Side-chain edits to an antibody Fv directed at a CheW-like domain

The target is a CheW-like domain-containing protein from Gammaproteobacteria, and the sequence shown may be just one domain of it. The site spans strands bearing both hydrophobic and charged side chains, together with neighboring helices and loops.

Target sequence: MNDVLTKDQWISFYIDGAAYAQPIDKVREIVTYRSPADVPGSPSTVEGIVNIRGDVISVVNGRALMGSTNATPNDDSRILIIEHENSLMGFSVDRVSEIIGFNNEQIDSSDAEHALIKGTVNLEDDLFIVIDLSQYKDEPDHNE

Starting Fv: VH: EVQLLESGGGLVQPGGSLRLSCAASGFTIKNVSMNWVRQAPGKGLEWVSSIYAGGGSTYYADSVKGRFTISRDNSKNTLYLQMNSLRAEDTAVYYCAGETLLYGIAVWGQGTTVTVSS VL: DIQMTQSPSSLSASVGDRVTITCRSSQRIGFLLNWYQQKPGKAPKLLIFVTRLLQSGVPSRFRGSGSETDFTLTISGLQPEDSATYYCQQLVGPLWTFGGGTKVEIK

Predicted starting complex, target first:
């Protein structure tokens, strides 16, 4: 596909009222949320697996990933299907919203505390947490 | 230049079979999710089937499940649609299409006509 | 399944007119909507993807807008070559659906 058409384009989505921005070029698909099937022994941030068009895809709970409390999925809940190396990973989110444009120089990286977070950006008085879900590492939770 | 060229359409009786081909040039179909989209006379567009890049997972609209099979031959850079147990409602122009999901269907063939009639 | 309703089903307009086509979804789809142009006897052509981004080679007189459930394709300064049928398509997987189409004719 023509990468020039998507340069500096980001999708926005919400987790627990906070707005996030993800580079569009790694987003393979966005699907209606369906409860993942539980897989024993999975990391605490992983909800389970879903079958998307015959592909078995692990779904990371977006709220757990960002340290928020879980909530009951609703009609707006979506799974972002992200290209991760040579495979696909899912990330559950509360809602997807819009396409926004900004370049890397507009990102304030001084506040980044999470491995996936690049920083923040202010656009027309809206704050977006800039994130790259394609950098997710599927590792067991070692902090307990 | 990126191009898709369908072939294999024709007139067939209900219950019959037909195999559509789509030759791709200017890109490698292994790396692109490929689709069949059809359009009945005087009607709108209807997605029929997809085959995903890489591993080749396949997907079908409910109206064709169990009767149609999408496949590709990467060595010939060619997409196929095997259509069995054809019905009158399968009469349509069938388009071969290359997809990037969020960017939509950017590459379309010119279509091949399938007519299912007694 | 997410149903897509286009309106009007057809319209007739003069060269230079502003033409507006609407597409409504049965569920909130955020930005996940594409527009296609199809001329008689020809394959569809991608016009606008993800609500508002123009495909390469598409004239700037085409503009997409909207969000959630209500989307609009606007042609500012209609040209003779814009006589075609326009389709929207929702992109919330796994099933994609098209709108019923809007035929644009030149008076």
């Amino acid at each position: 596909m023509n990468d020039v058409l998507t340069k500096d384009q980001w999708i926005s989505f919400y987790i627990d009222g906070a707005a996030y921005a993800q580079p569009i070029d790694k987003v393979r698909e966005i699907v209606t949320y369906r409860s993942p099937a539980d897989v024993p022994g999975s990391p605490s941030t992983v909800e389970g697996i879903v079958n998307i068009r015959g592909d078995v895809i692990s779904v990371v709970n977006g709220r757990a990933l960002m340290g928020s409390t879980n909530a009951t999925p609703n009609d707006d809940s979506r799974i972002l299907i992200i290209e991760h190396e040579n495979s696909l990973m899912g990330f559950s989110v509360d809602r997807v919203s819009e396409i926004i444009g900004f370049n890397n120089e507009q990102i304030d990286s001084s506040d980044a505390e999470h491995a996936l977070i690049k920083g923040t950006v202010n656009l027309e008085d809206d704050l977006f947490i800039v994130i790259d879900l394609s950098q997710y590492k599927d590792e067991p939770d070692h902090n307990e | 230049e990126v191009q898709l060229l369908e072939s294999g359409g024709g007139l067939v009786q209900p219950g019959g079979s037909l195999r559509l081909s789509c030759a791709a040039s200017g890109f490698t179909i292994k790396n692109v999710s490929m689709n069949w989209v059809r359009q009945a006379p005087g009607k709108g567009l209807e997605w029929v089937s997809s085959i995903y890049a890489g591993g080749g997972s396949t997907y079908y609209a409910d109206s064709v499940k169990g009767r149609f099979t999408i496949s590709r031959d990467n060595s010939k850079n060619t997409l196929y649609l095997q259509m069995n147990s054809l019905r009158a409602e399968d009469t349509a122009v069938y388009y071969c299409a290359g997809e990037t999901l969020l960017y939509g269907i950017a590459v379309w063939g010119q279509g091949t006509t399938v007519t299912v009639s007694s | 399944d997410i149903q897509m309703t286009q309106s009007p089903s057809s319209l007739s307009a003069s060269v230079g007119d502003r033409v507006t086509i609407t597409c409504r979804s049965s569920q909130r789809i955020g930005f996940l909507l594409n527009w296609y142009q199809q001329k008689p006897g020809k394959a569809p052509k991608l016009l606008i993807f993800v609500t508002r981004l123009l495909q390469s080679g598409v004239p700037s007189r085409f503009r997409g807008s909207g969000s959630e459930t209500d989307f609009t394709l606007t042609i500012s300064g209609l040209q003779p070559e814009d006589s075609a049928t326009y389709y929207c398509q929702q992109l919330v997987g796994p099933l994609w659906t098209f709108g019923g189409g809007t035929k644009v004719e030149i008076k």

All structures are computed, and every reported effect rests on a model's assessment of the interface, not on a measurement. HC and LC mark the binder's heavy and light chains, each numbered sequentially, and unprefixed residues belong to the target. Each round edits the incumbent, the best design so far, and edits carry forward only where stated.

Round 1 puts threonine in place of HC Tyr52, which rests against Arg53, glutamine in place of HC Thr100, which has no steady contact, and tyrosine in place of LC Arg52, which hydrogen-bonds to Gln9 and the Ile99 backbone. Predicted call: far worse. No reliable pose emerges, and the loss cannot be assigned to any one edit.

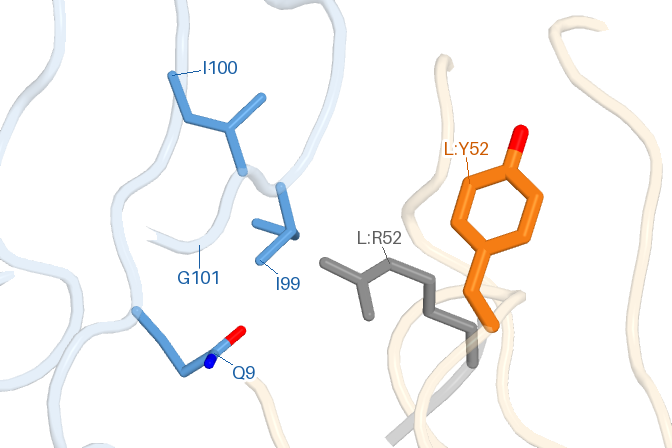
Tyrosine (orange) in place of LC Arg52 (gray), with target residues Gln9, Ile99 and Ile100 in blue. Throughout, dashed lines are the polar contacts of just the one model drawn; the text counts only contacts that most of the models share.

Round 2 tries arginine in place of HC Leu102, a CDR-H3 residue lying against Ile24 and Val27. Once this edit is made, the binder is predicted to bind far more loosely. The model cannot place it confidently. In this background, a charge may be a poor exchange for hydrophobic packing.

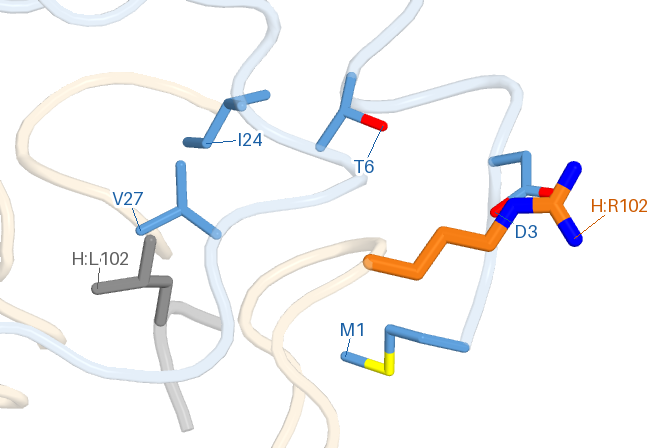
Arginine in place of HC Leu102, overlaid on the earlier pose, near Ile24 and Val27.

Round 3 places leucine in place of LC Val92, which grazes Ile30, Thr32 and Arg78 from CDR-L3. The edit seems inconsequential for predicted binding. Leucine reaches Val31 and Arg78, but LC Gly93 loses its backbone bond to Thr32 and HC Leu101 leaves Glu29, so gains and losses may cancel.

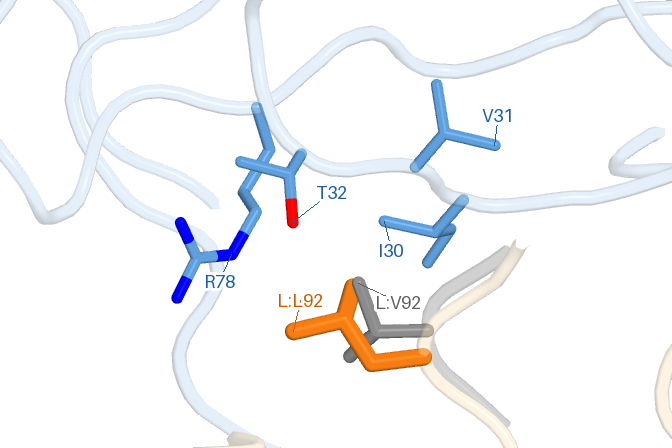
Leucine in place of LC Val92, with Ile30, Val31, Thr32 and Arg78.

Round 4 tests isoleucine in place of LC Arg28, which forms a salt bridge with Asp76 but sits near the like charge of Arg95. Predicted call: no real difference. Isoleucine lies against Asp76 and keeps a backbone hydrogen bond to Arg78. Relief from repulsion plausibly offsets the lost salt bridge.

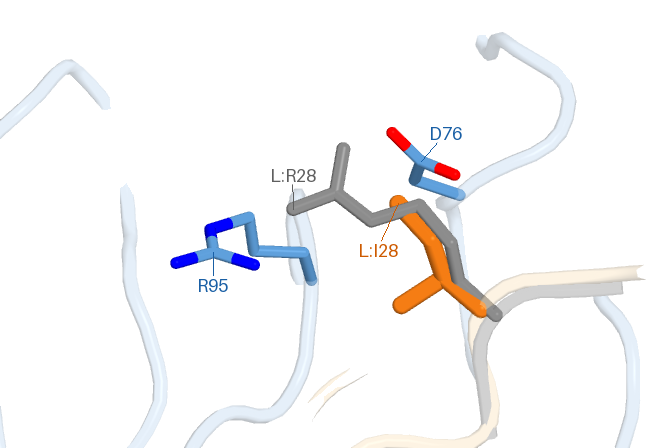
Isoleucine in place of LC Arg28, with Asp76 and Arg95.

Round 5 combines lysine in place of LC Leu53, which contacts Gln9, with tryptophan in place of LC Leu54, which only brushes Leu5. With these CDR-L2 edits, the binder is expected to hold the target far more loosely. There is no dependable pose to show whether charge, bulk or both are responsible.

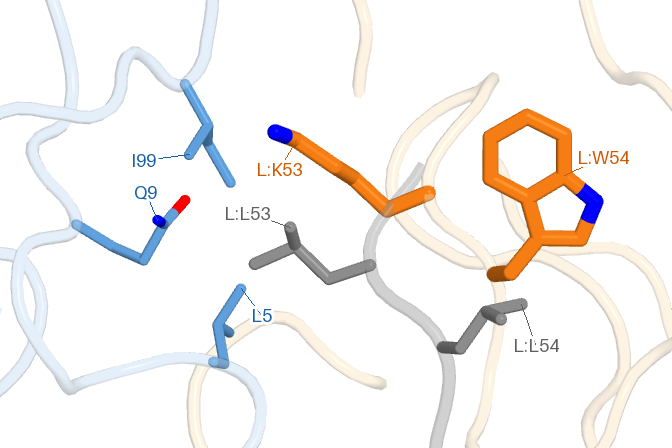
Lysine in place of LC Leu53 and tryptophan in place of LC Leu54, with Leu5, Gln9 and Ile99.

Round 6 introduces leucine in place of HC Tyr59, tyrosine in place of LC Gly30 and phenylalanine in place of LC Gln55. The original residues lightly touch Arg53, the Val96–Ser97 segment and Leu5, respectively. The set appears strongly unfavorable to predicted binding. The complex becomes uncertain, and such faint starting contacts do not explain why.

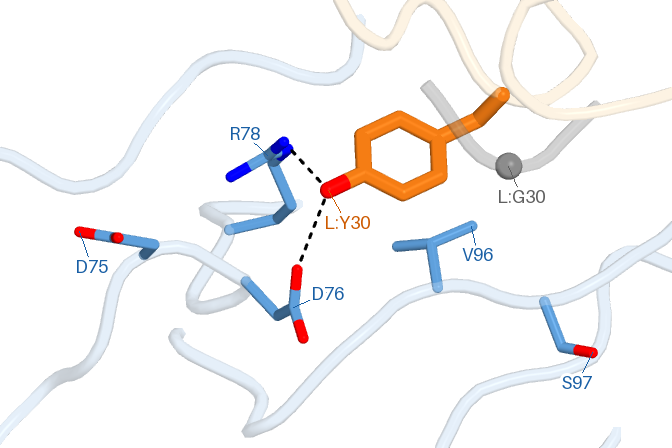
Tyrosine in place of LC Gly30, with Asp76, Arg78, Val96 and Ser97.

Round 7 tries alanine in place of LC Val50, which sits against Ile24 and Ile99. Predicted call: about the same. Alanine retains only the Ile99 contact, suggesting that reaching Ile24 from here adds little.

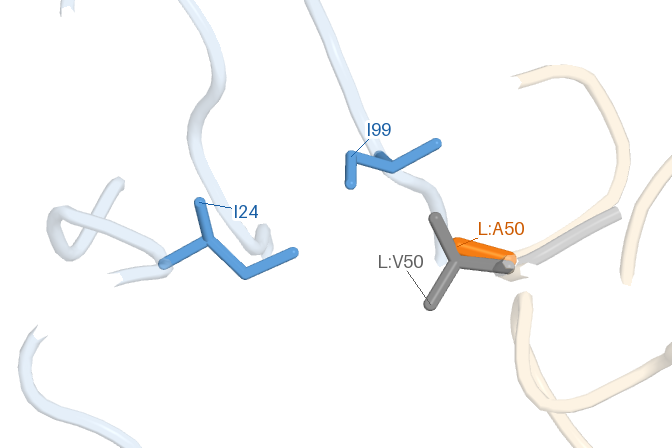
Alanine in place of LC Val50, with Ile24 and Ile99.

Round 8 pairs aspartate in place of LC Gly30, at the edge of Val96 and Ser97, with phenylalanine in place of LC Gly93, whose backbone hydrogen-bonds to those of Ile30 and Thr32. Once both are in, the binder is predicted to bind more tightly, and this variant becomes the incumbent. LC Asp30 forms a salt bridge with Arg78, while LC Phe93 gives up the backbone bonds and lies against Arg53. An acid suits the basic patch and an aromatic ring can stack on arginine, but neither edit is tested alone.

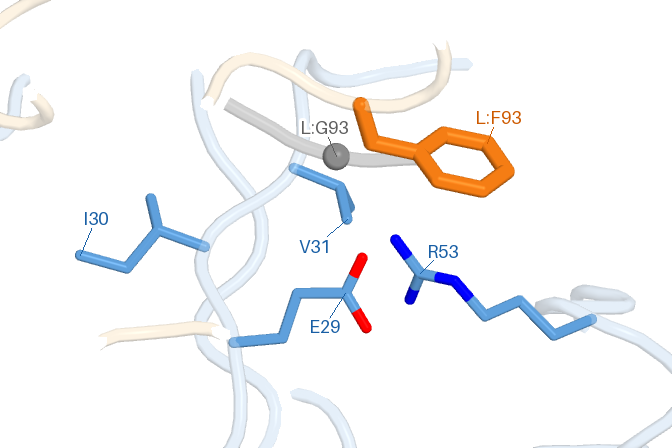
Phenylalanine in place of LC Gly93, with Glu29, Ile30, Val31 and Arg53.

Round 9 uses arginine in place of HC Leu102, still on Ile24 and Val27, isoleucine in place of HC Tyr103, now against Asn2, and isoleucine in place of LC Leu53, on Gln9 and Ile99. The combination seems highly unfavorable to modelled binding. HC Arg102 pairs with Asp3 and bonds to the Asp25 backbone, HC Ile103 moves onto Ile24, Val27, Arg28 and Ile30, and LC Ile53 trades Ile99 for Leu5. LC Arg52 loses its bond to Gln9. The new contacts evidently do not compensate, and the cause is not isolated.

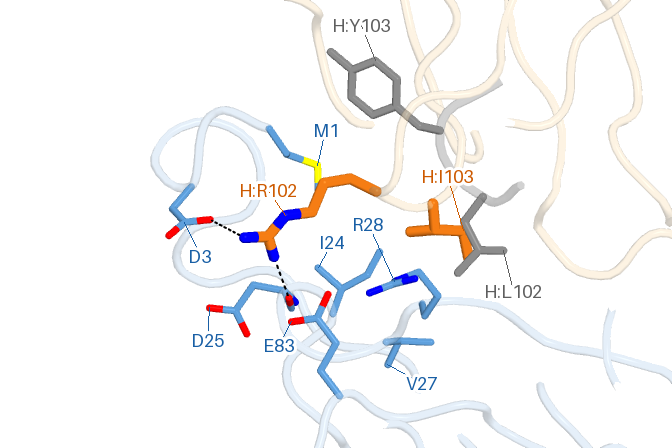
Arginine in place of HC Leu102 and isoleucine in place of HC Tyr103, with the earlier binder overlaid on the new pose, near Asp3, Ile24, Asp25 and Val27.

Round 10 puts lysine in place of LC Arg52, the partner of Gln9 and Ile99. Predicted call: no appreciable change. Lysine still lies along Ile99 and bonds to its backbone, but misses Gln9. The Gln9 bond therefore looks dispensable, and a long hydrogen-bond donor may suffice.

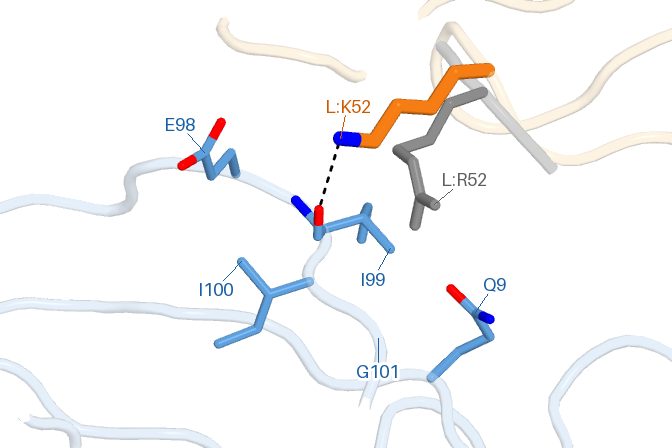
Lysine in place of LC Arg52, with Gln9, Glu98 and Ile99.

Round 11 joins glutamine in place of HC Thr100, which skims Asn2, to histidine in place of LC Phe31, a CDR-L1 residue nestled among Ile11, Ile30 and Val96 through Ile99. With this pair, the binder is expected to bind more loosely. HC Gln100 hardly meets the target. LC His31 bonds to the Ser97 backbone but withdraws from Ile11, Ile30, Val96 and Ile99. Lost hydrophobic packing is a likely cause, although the glutamine may contribute.

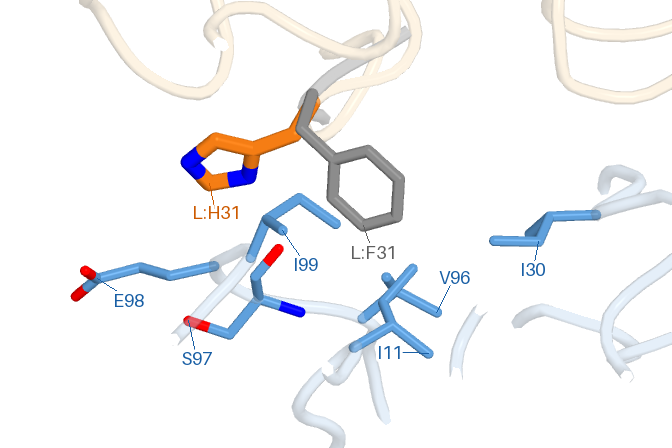
Histidine in place of LC Phe31, with Ile11, Ile30, Val96, Ser97 and Ile99.

Round 12 returns to arginine in place of HC Leu102, the residue against Ile24 and Val27, as a single edit to the current incumbent. It appears favorable to predicted binding and is carried forward. The arginine bonds to the Asp25 backbone and lies along Arg28, while HC Tyr103 gains a bond to the Val27 backbone. The same edit fared far worse in round 2, so its value apparently depends on the LC edits from round 8. The loss in round 9 likewise points to the accompanying isoleucines.

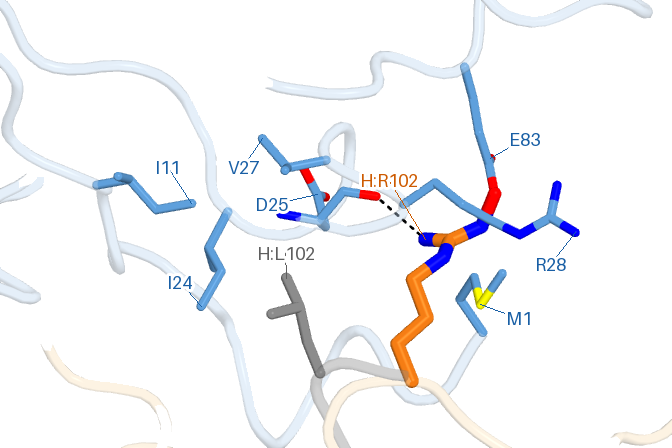
Arginine in place of HC Leu102, with Ile24, Asp25, Val27 and Arg28.

Round 13 isolates isoleucine in place of LC Leu53, which rests on Gln9. Predicted call: worse. Isoleucine keeps Gln9 and adds Leu5, so the contacts do not explain the decline. Branching close to the backbone may fit this loop less well.

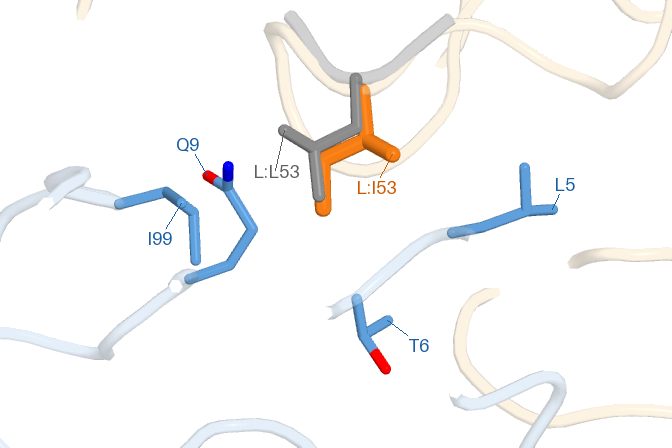
Isoleucine in place of LC Leu53, with Leu5, Thr6, Gln9 and Ile99.

Round 14 combines phenylalanine in place of LC Arg52, bonded to Gln9 and the Ile99 backbone, with methionine in place of LC Leu54, on the fringe of Leu5. Once these are introduced, the binder is predicted to bind far more loosely. No credible pose remains. Phenylalanine cannot donate the bond to Ile99, and round 1 also put a ring here, but both rounds include other edits.

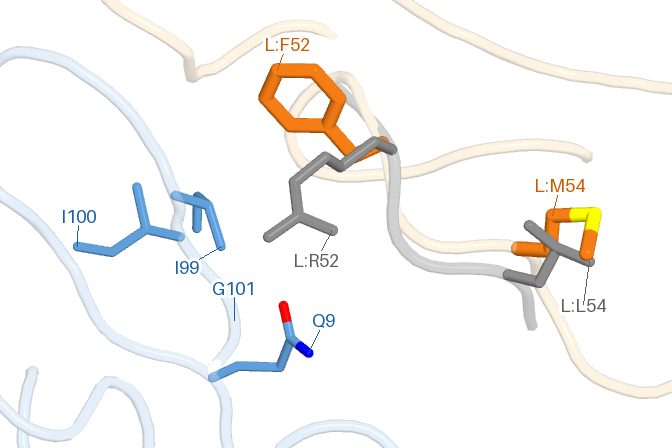
Phenylalanine in place of LC Arg52 and methionine in place of LC Leu54, with Gln9, Ile99 and Ile100.

Round 15 tests phenylalanine in place of LC Leu54, which scarcely reaches Leu5. It seems to make little difference to computed binding. The ring stays just as peripheral, while LC Phe93 shifts from Arg53 to Thr32. This tolerance hints that the neighboring edits drove the losses in rounds 5 and 14.

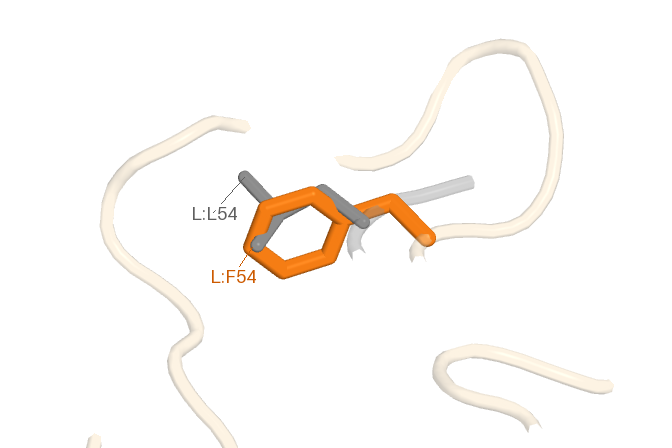
Phenylalanine in place of LC Leu54, with no target residue near enough to draw.

Round 16 tries glutamine in place of LC Leu53, the neighbor of Gln9. Predicted call: far worse. The pose shifts, glutamine only grazes Gln9 and Ile99, and LC Arg52 loses both its Gln9 bond and its packing against Ile99. Taken with round 13, this suggests that the shape and the nonpolar character of leucine both help to seat CDR-L2.

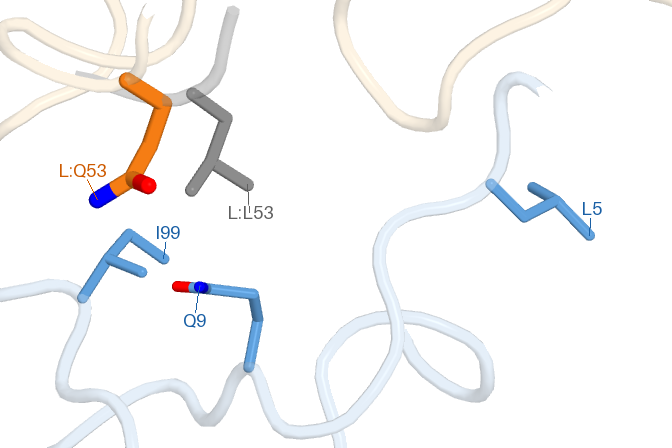
Glutamine in place of LC Leu53, with Leu5, Gln9 and Ile99.

Round 17 brings together threonine in place of HC Ser33, methionine in place of HC Gly104 and leucine in place of LC Val92, where none of the existing residues holds a steady contact. With these edits, the binder is predicted to bind more tightly, and the variant becomes the incumbent. HC Met104 reaches Leu5, LC Leu92 covers Val31, Thr32 and Arg78, and HC Thr33 remains out of contact. Added nonpolar packing may outweigh the loss of CDR-H3 bonds to the Asp25 and Val27 backbones. No single edit can be credited, and the leucine alone was neutral in the starting design.

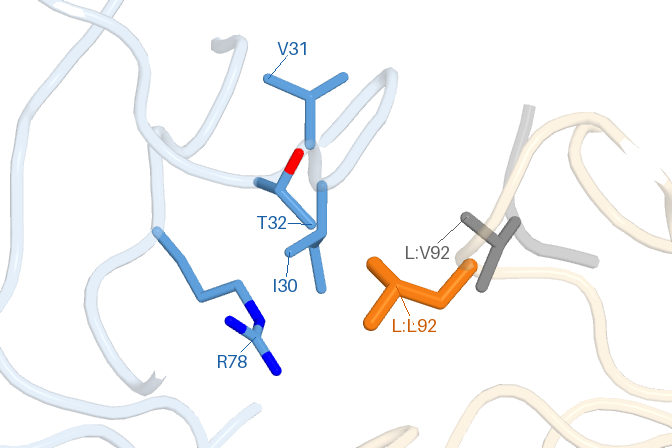
Leucine in place of LC Val92, with Ile30, Val31, Thr32 and Arg78.

This variant is the best overall, with a confidently modelled interface and predicted binding far better than at the start. It carries HC Thr33, HC Arg102, HC Met104, LC Asp30, LC Leu92 and LC Phe93.

Final Fv: VH: EVQLLESGGGLVQPGGSLRLSCAASGFTIKNVTMNWVRQAPGKGLEWVSSIYAGGGSTYYADSVKGRFTISRDNSKNTLYLQMNSLRAEDTAVYYCAGETLRYMIAVWGQGTTVTVSS VL: DIQMTQSPSSLSASVGDRVTITCRSSQRIDFLLNWYQQKPGKAPKLLIFVTRLLQSGVPSRFRGSGSETDFTLTISGLQPEDSATYYCQQLLFPLWTFGGGTKVEIK

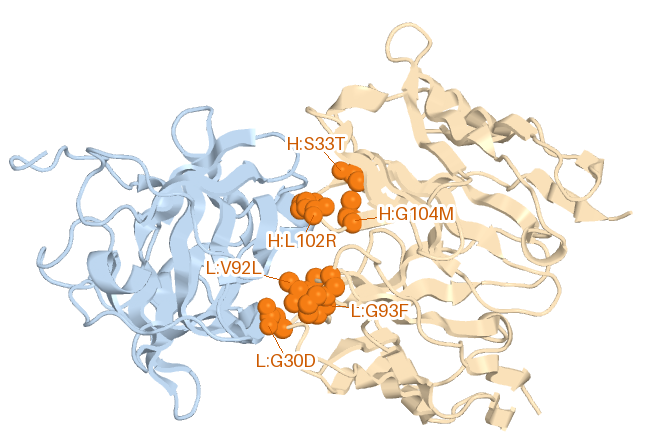
The final complex, with the target in pale blue, the binder in pale orange and side chains that differ from the start as orange spheres.

Against this target, the predictions favor a hydrophobic center with well-placed polar partners around it. LC Phe31 covers the patch formed by Ile11, Ile30, Val96 and Ile99, LC position 52 offers arginine or lysine to the Ile99 backbone, and LC Leu53 sits against Gln9. The basic patch is met by acids, with LC Asp30 at Arg78 and the framework residue LC Glu68 at Arg95. In CDR-H3, HC Arg102 and HC Tyr103 end up bonded to the backbones of Arg28 and Ile30, although the arginine is favored only once LC Asp30 and LC Phe93 are present. Larger nonpolar side chains at HC 104, LC 92 and LC 93 reach Leu5, Val31 and Thr32, with support only as parts of combinations.

The predictions leave some latitude at LC 28, LC 50 and LC 54. They argue against isoleucine or glutamine at LC 53 and, less directly, against lysine there, an aromatic ring at LC 52 or histidine at LC 31.